# Mutating a minibinder against a biotin/lipoyl-binding protein

The starting design is an 89-residue minibinder that lays its fourth strand alongside a strand of its target, a biotin/lipoyl-binding protein from Bacillota. All structures and outcomes here are computational predictions, not assay results.

Target: MIEVAAPRSGKIREIMVGVGDGVRHNQELLIIESPELSTLILAPETGVVERLYVTEGEQVKTGQLLAWIGISR

Starting design: MKVLELTVGDNTLTIRYKDDDGEENEIELVRKGNKWLAVYQYEPDDPTIDAIEEVAAALLNRGEPDKLAEAIKAITGGSFAVRFEREPQ

Predicted structure:
């Protein structure tokens, strides 16, 4: 299982995936909008989105868990 | 950290660097529409990387890629190569 955590605080601008979706390495997952910098979060490994802990418009903090990607066996 | 090379494309910026352990890594920004975004996967927290990404995004969003090297040098010091690339046809 791979945890996807927020690298900086901000507001969830866009979520491009849903629970149950397969994702590939480097697939775009979500965008965090911050005052100085917007961040595009990519899938760190190929897998399936098993949990999604945030919704669009939600404020998040550095280190906050955003998603949980399961690696298929 | 020691920056080794900046590669500036029409829609990408890649900053190759050597970390404190001597391993080579990349900082990447991409353009989506009219806005440049820092690309993140699962890197450790690093305020120097954050600073580089912030200044790079600001300069790229203003259309000032020619100022990237000076701004990044102000953060990290040293000297490094700068390349400008076009996307493949």
């Amino acid at each position: 299982m791979i945890e996807v955590a927020a690298p900086r605080s901000g507001k969830i601008r866009e979520i491009m995936v849903g629970v149950g979706d397969g994702v590939r390495h480097n697939q775009e997952l979500l965008i965090i909008e911050s005052p100085e910098l917007s961040t595009l979060i990519l899938a760190p490994e190929t897998g399936v989105v098993e949990r999604l802990y945030v919704t669009e418009g939600e404020q998040v903090k550095t280190g906050q868990l955003l998603a949980w990607i399961g690696i298929s066996r | 950290m020691k920056v080794l090379e900046l590669t500036v494309g029409d829609n990408t910026l890649t900053i190759r660097y050597k970390d404190d352990d001597g391993e080579e890594n990349e900082i990447e920004l991409v353009r989506k529409g009219n806005k440049w975004l820092a690309v993140y996967q699962y890197e450790p927290d690093d305020p120097t990387i954050d600073a580089i990404e912030e200044v790079a995004a600001a300069l790229l969003n203003r259309g000032e890629p020619d100022k990237l090297a000076e701004a990044i040098k102000a953060i990290t010091g040293g000297s490094f190569a700068v390349r400008f690339e076009r996307e493949p046809q």

Binder A38 and Y40 make backbone hydrogen bonds along target S38, L40 and L42, while binder L37, V39, Y40 and Y42 pack against the surrounding surface. From the binder's first helix, D50 and E53 form salt bridges with target R8, and E54 rests on target E36 and L37. Binder K32 and K35 pair with target E28 and E33, respectively.

Each step mutates the reference, the best binder so far, which is initially the starting design.

## Step 1: V39M

If V39M is made, the binder is predicted to bind the target worse. Both valine and methionine touch target L42 from the pairing strand, so contacts alone do not explain the drop. Methionine is more flexible and may support the strand less well than β-branched valine.

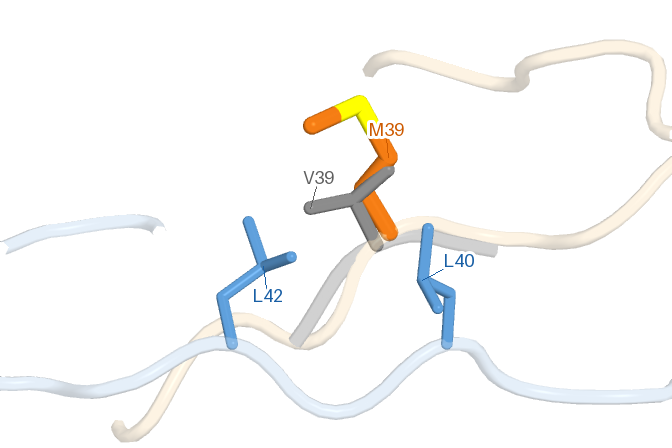
V39M near target L40 and L42, with the old side chain gray, the new one orange and target residues blue. Each close-up shows one of several predicted models, with close polar atoms joined by dashes; only those that persist from model to model count as bonds in the text.

## Step 2: K18R

The K18R variant is predicted to bind about as well. This position on the second strand keeps its positive charge and makes no lasting target contact with either residue. The reference stays.

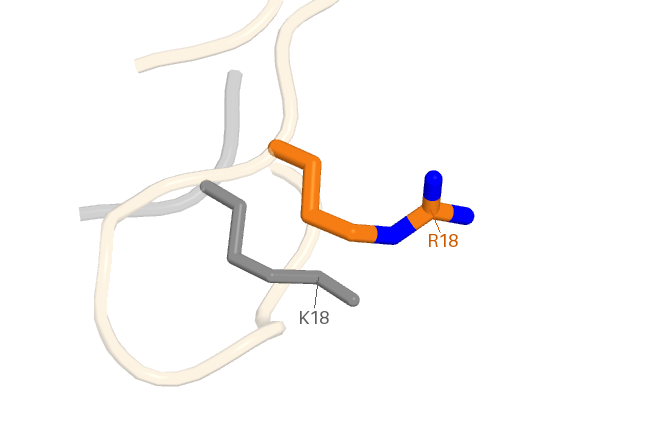
K18R, with no target residue close enough to be drawn.

## Step 3: V39T

Predicted binding, given V39T, stays level, and valine is retained. Threonine has nearly the same branched shape and still meets target L42. Together with V39M, this suggests that shape matters more here than a fully nonpolar surface.

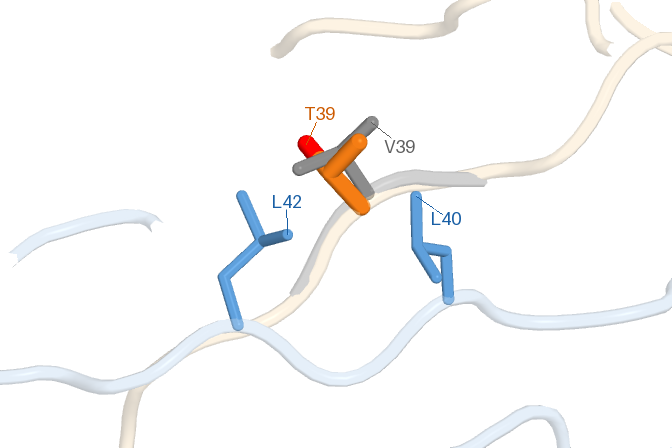
V39T beside target L40 and L42.

## Step 4: K35V/L37K/E53D

As a result of K35V/L37K/E53D, much predicted affinity is lost, and the binder can no longer be placed reliably. Valine cannot reproduce the bonds from K35 to target E33 and S38. Lysine brings a charge to where leucine covered target I31 and L40, and aspartate shortens the reach toward target R8. Any of these could contribute.

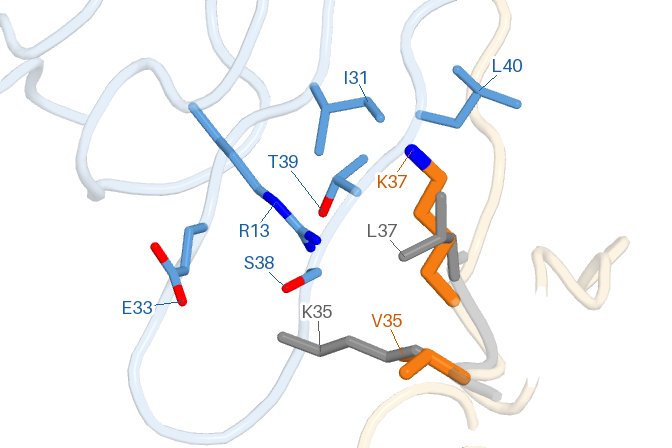
L37K and K35V, laid onto the earlier design's pose, near target R13, I31, E33, S38, T39 and L40.

## Step 5: L37W

Provided L37W is present, the binder's hold is expected to loosen sharply, with no dependable binding arrangement. Leucine sits against target I31, S38 and L40. Tryptophan is also hydrophobic, but its rigid rings are probably too bulky to fit there while the strands pair.

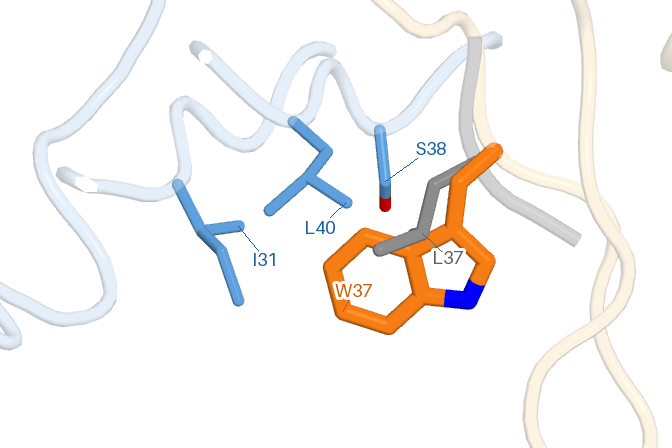
L37W with target I31, S38 and L40.

## Step 6: Y40L

What is modeled here is Y40L, and it appears to impair binding. Leucine, in the loop just after the pairing strand, keeps contact with target P7 but trades target I41 for T39. The backbone hydrogen bonds to target L40 and L42 also disappear. An aromatic ring may help seat this stretch of backbone.

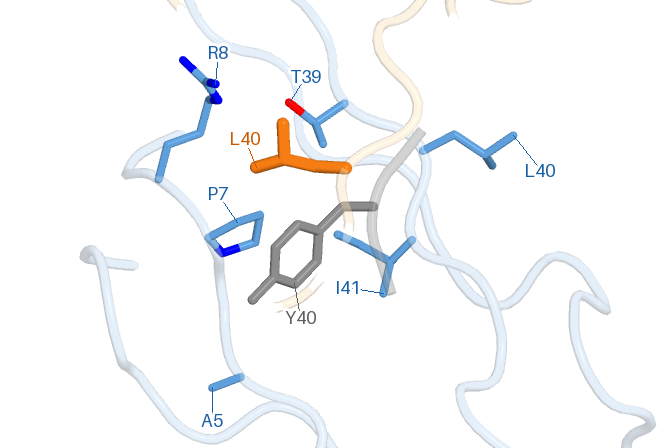
Y40L among target A5, P7, R8, T39, L40 and I41.

## Step 7: Q41P/D50L/E54D

If Q41P/D50L/E54D is introduced, predicted binding is far worse and the pose becomes uncertain. Proline cannot make the glutamine's hydrogen bond to target N26, and it constrains the loop. Leucine cannot form a salt bridge with target R8, and aspartate offers less surface to target E36 and L37. Their separate effects are unknown.

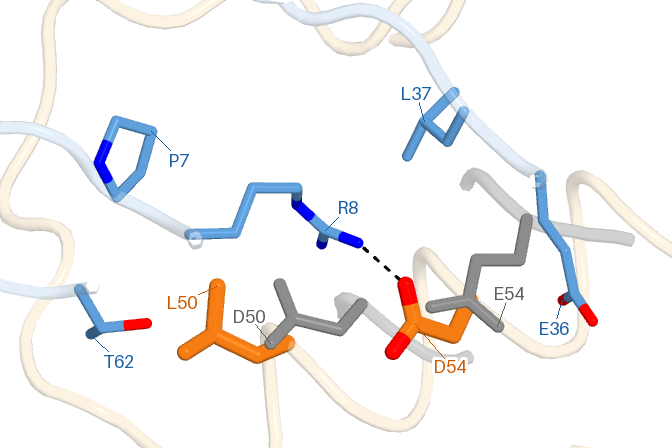
E54D and D50L with target P7, R8, E36, L37 and T62.

## Step 8: Y42F

The Y42F variant binds about as well in the model and is not adopted. Phenylalanine does not maintain the tyrosine's contact with target P44. Hydrogen bonds from binder Y40 to target L42 and from binder Q41 to target N26 also lapse, suggesting that this end of the interface has some slack.

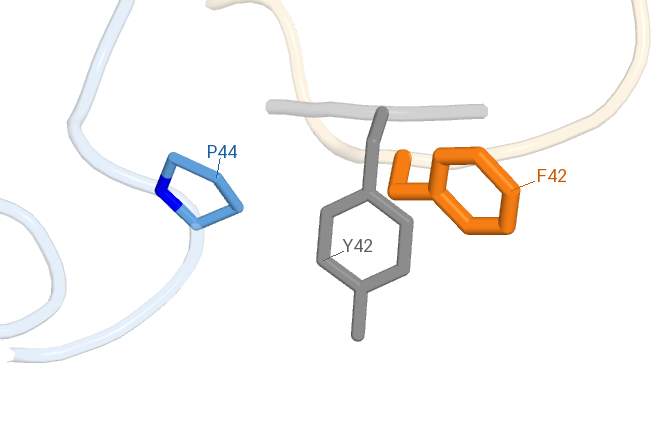
Y42F near target P44.

## Step 9: D45E

Computed binding, given D45E, stays level, so the reference stands. Aspartate in this loop only grazes target P7, and glutamate only grazes target T62. Binder Q41 gains contact with target P44, without evident benefit.

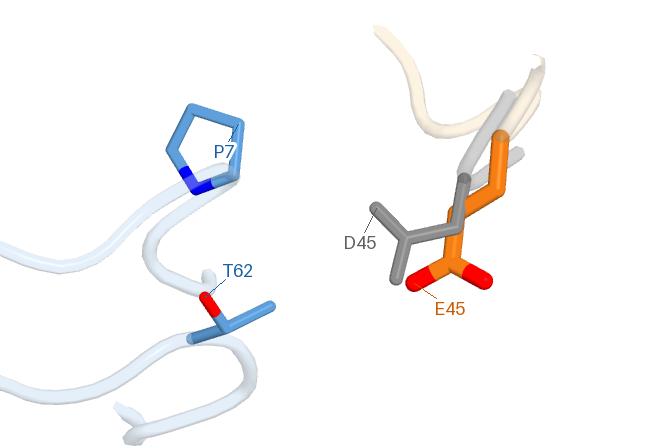
D45E with target P7 and T62.

## Step 10: L6I/L37T/A38Q

With L6I/L37T/A38Q, predicted affinity is neither gained nor lost, and the mutations are set aside. Binder position 6 stays off the interface. Binder T37 gives up target I31 for T39, while binder Q38 preserves the strand pairing and hydrogen-bonds to that same threonine.

Binder Y42 gains a hydrogen bond to the backbone of target L42, as those from binder Y40 to target L42 and binder Q41 to target N26 vanish. Gains and losses may cancel.

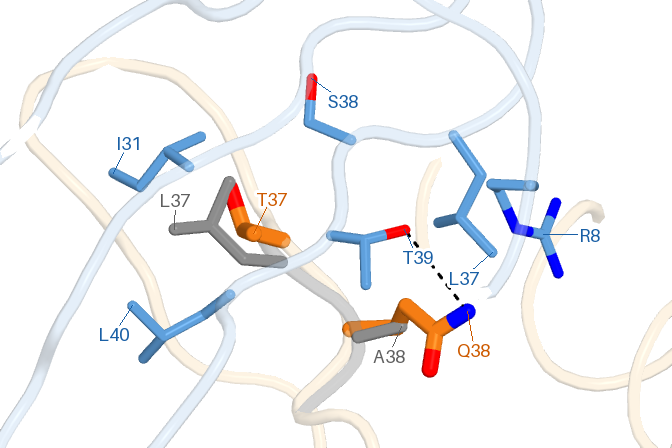
A38Q and L37T with target R8, I31, L37, S38, T39 and L40.

## Step 11: L37I

Provided L37I is present, the binder's grip is expected to hold, and leucine is kept. Isoleucine covers the same target I31, S38 and L40, consistent with a site suited to medium-sized aliphatic residues. The hydrogen bonds lost in step 8 go again, at no apparent cost.

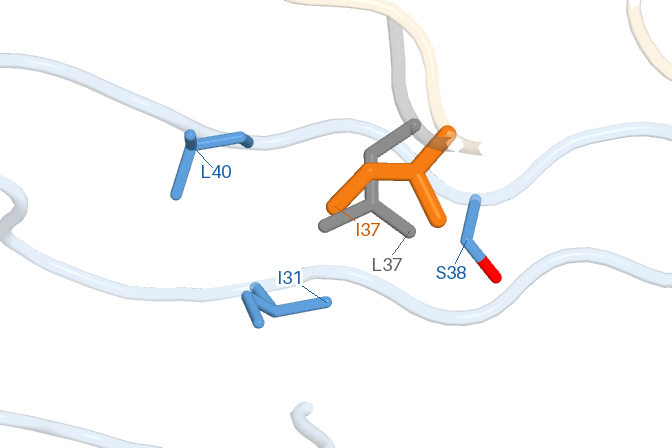
L37I against target I31, S38 and L40.

## Step 12: K32N/A38N/Y42V

Modeled next is K32N/A38N/Y42V, which appears to impair binding severely and leaves no credible pose. The mutations remove the charge paired with target E28 and the ring lying on target P44. They also put asparagine, a poor strand former, where the backbones pair. Binder position 38 accepted glutamine in step 10, so size alone is an unlikely explanation there.

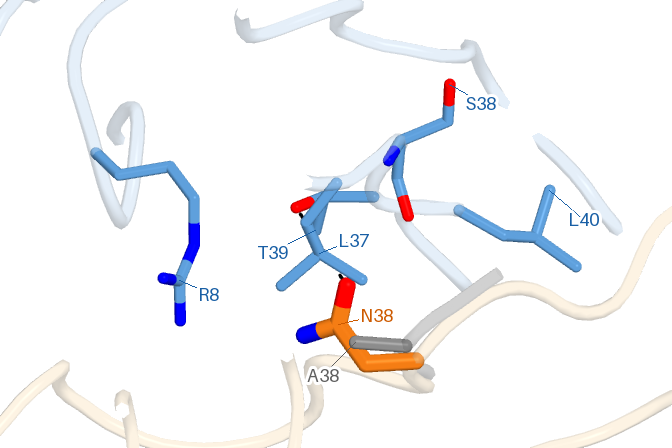
A38N with target R8, L37, S38, T39 and L40.

## Step 13: L37I/E53F/E54N

If L37I/E53F/E54N is made, the binder is predicted to bind worse. Binder F53 still contacts target L37 but has no salt bridge to target R8, and binder N54 merely brushes target E36 and L37. The isoleucine loses touch with target I31. Since L37I alone is neutral, the helix mutations are the likelier cause.

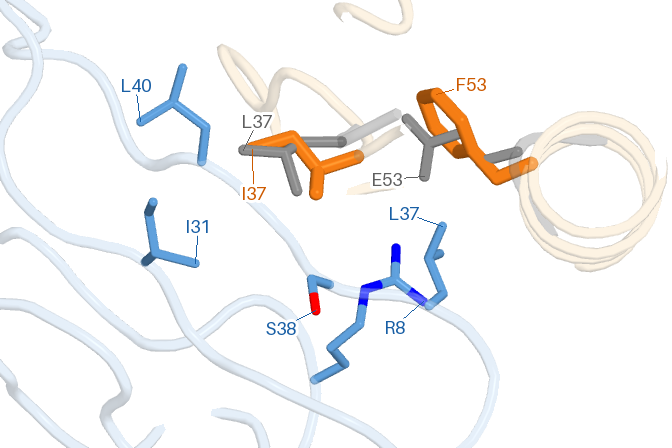
L37I and E53F with target R8, I31, L37, S38 and L40.

## Step 14: A57R

The A57R variant is predicted to bind far worse, with no trustworthy placement on the target. Alanine on the helix makes only glancing contact with target L37. Although target E36 is nearby as a possible charge partner, the space probably cannot accommodate arginine.

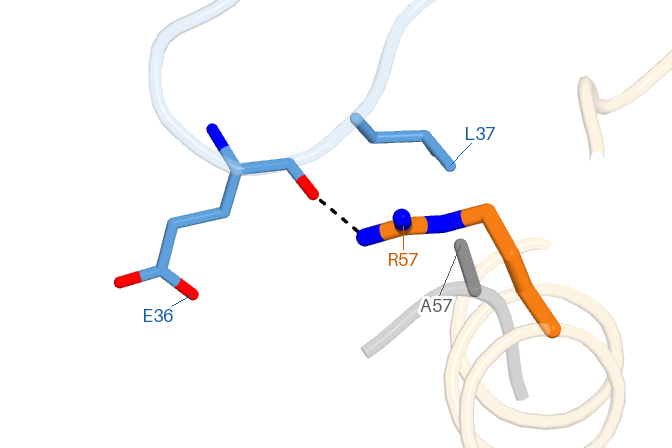
A57R near target E36 and L37.

## Step 15: Y40W

Predicted binding, given Y40W, stays level, and tyrosine remains. Tryptophan preserves the packing on target P7 and I41 and the backbone hydrogen bonds, and it also reaches target T39. Set beside Y40L, this points to a preference for an aromatic side chain.

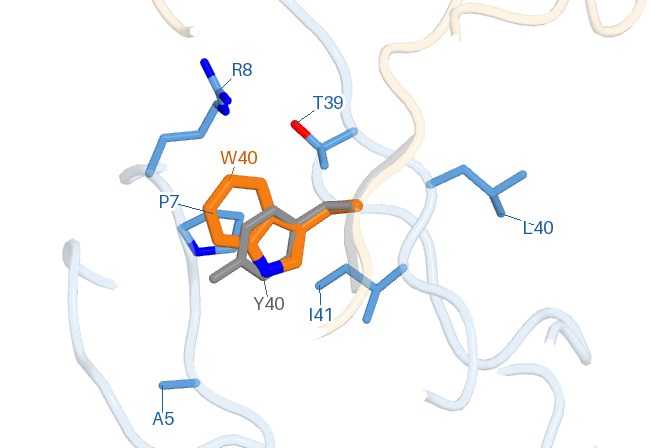
Y40W among target A5, P7, R8, T39, L40 and I41.

## Step 16: E54I

As a result of E54I, a large amount of predicted affinity is gained, and this variant becomes the reference. Isoleucine touches the same target E36 and L37 as glutamate did. It likely suits them better because it removes a negative charge beside the former and offers a nonpolar surface to the latter.

Binder Y42 now hydrogen-bonds to the backbone of target L42, while the Y40 bond to that residue and the Q41 bond to target N26 are lost. The same exchange accompanies a level outcome in step 10, so it probably does not explain the gain.

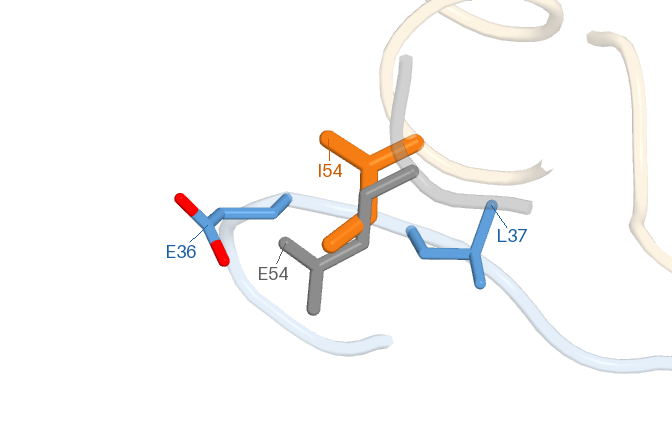
E54I against target E36 and L37.

## Step 17: K35E/L37M/E53Q

Provided K35E/L37M/E53Q is added to the E54I reference, the hold is expected to loosen, so these mutations are dropped. Binder E35 forms a salt bridge with target R13 in place of the lysine's bridge to target E33. Binder M37 loses target L40. Binder Q53 keeps only a hydrogen bond to target R8 and leaves target L37.

The loop returns to its earlier hydrogen bonds, and binder Q41 adds a bond to the backbone of target A43. These polar contacts apparently fail to offset the losses, though no single mutation can be blamed.

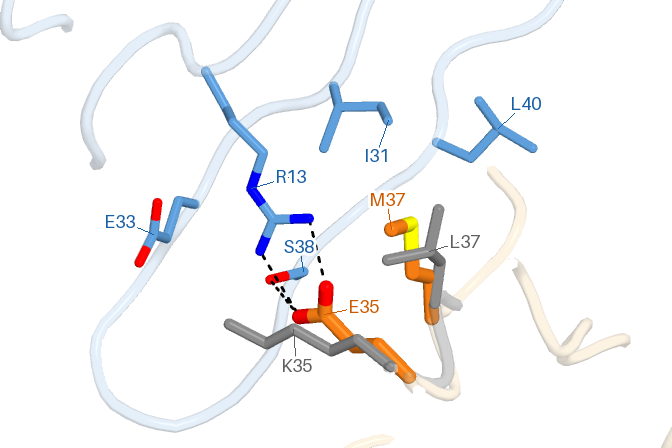
L37M and K35E with target R13, I31, E33, S38 and L40.

## Step 18: N25R/D45I/D50N

What is modeled in this case is N25R/D45I/D50N, and it appears to enhance binding, so all three mutations join E54I in the reference. Binder position 25 makes no persistent contact before or after. Binder I45 skims target R8 as well as P7, and binder N50 replaces the salt bridge to target R8 with a hydrogen bond.

The contacts do not readily explain the gain. A less negative binder may suit this acidic target, but none of these mutations is tested alone.

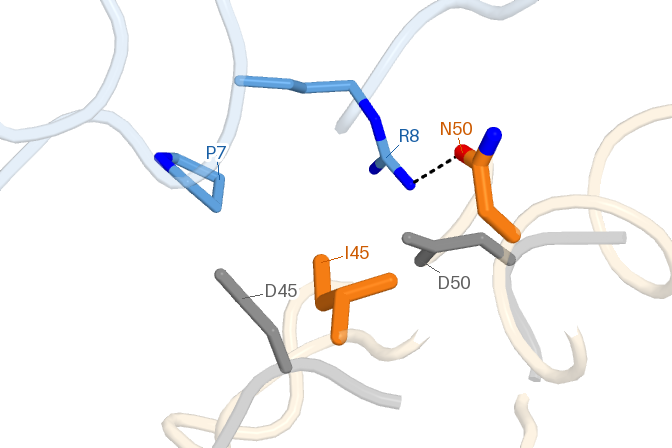
D50N and D45I near target P7 and R8.

## The final design and what the target favors

The best design overall carries N25R/D45I/D50N/E54I. It has a confidently modeled interface and is predicted to bind far better than the start.

Final design: MKVLELTVGDNTLTIRYKDDDGEEREIELVRKGNKWLAVYQYEPIDPTINAIEIVAAALLNRGEPDKLAEAIKAITGGSFAVRFEREPQ

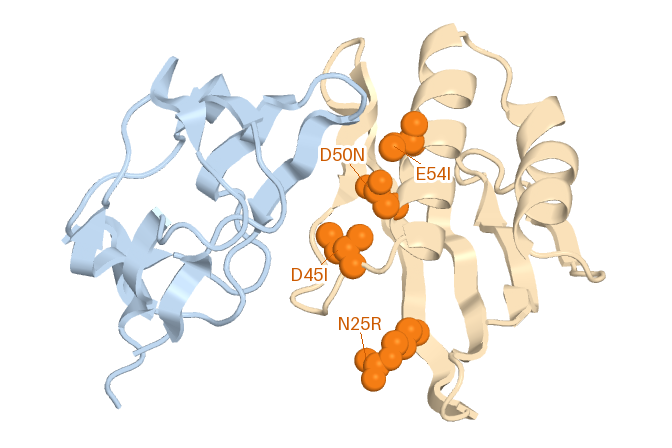
The final complex, with the target pale blue, the binder pale orange and side chains that differ from the start as orange spheres.

The predictions favor a binder strand that pairs with target S38 and L40 through the backbone at positions 38 and 40. Along it, they favor leucine or isoleucine at 37 against target I31 and L40, a small β-branched residue at 39 against target L42, and an aromatic ring at 40 over target P7. Binder position 42 accepts tyrosine or phenylalanine.

On the helix, the clearest predicted gain comes from nonpolar isoleucine at 54, facing target E36 and L37. The best design meets target R8 with E53 and a neutral hydrogen-bonding partner at 50, and keeps K32 and K35 opposite target E28 and E33. Support for these polar choices is weaker because they change only in combinations.

The predictions argue most strongly against bulky residues such as tryptophan at binder position 37 and arginine at 57, and also against methionine at 39 and leucine at 40.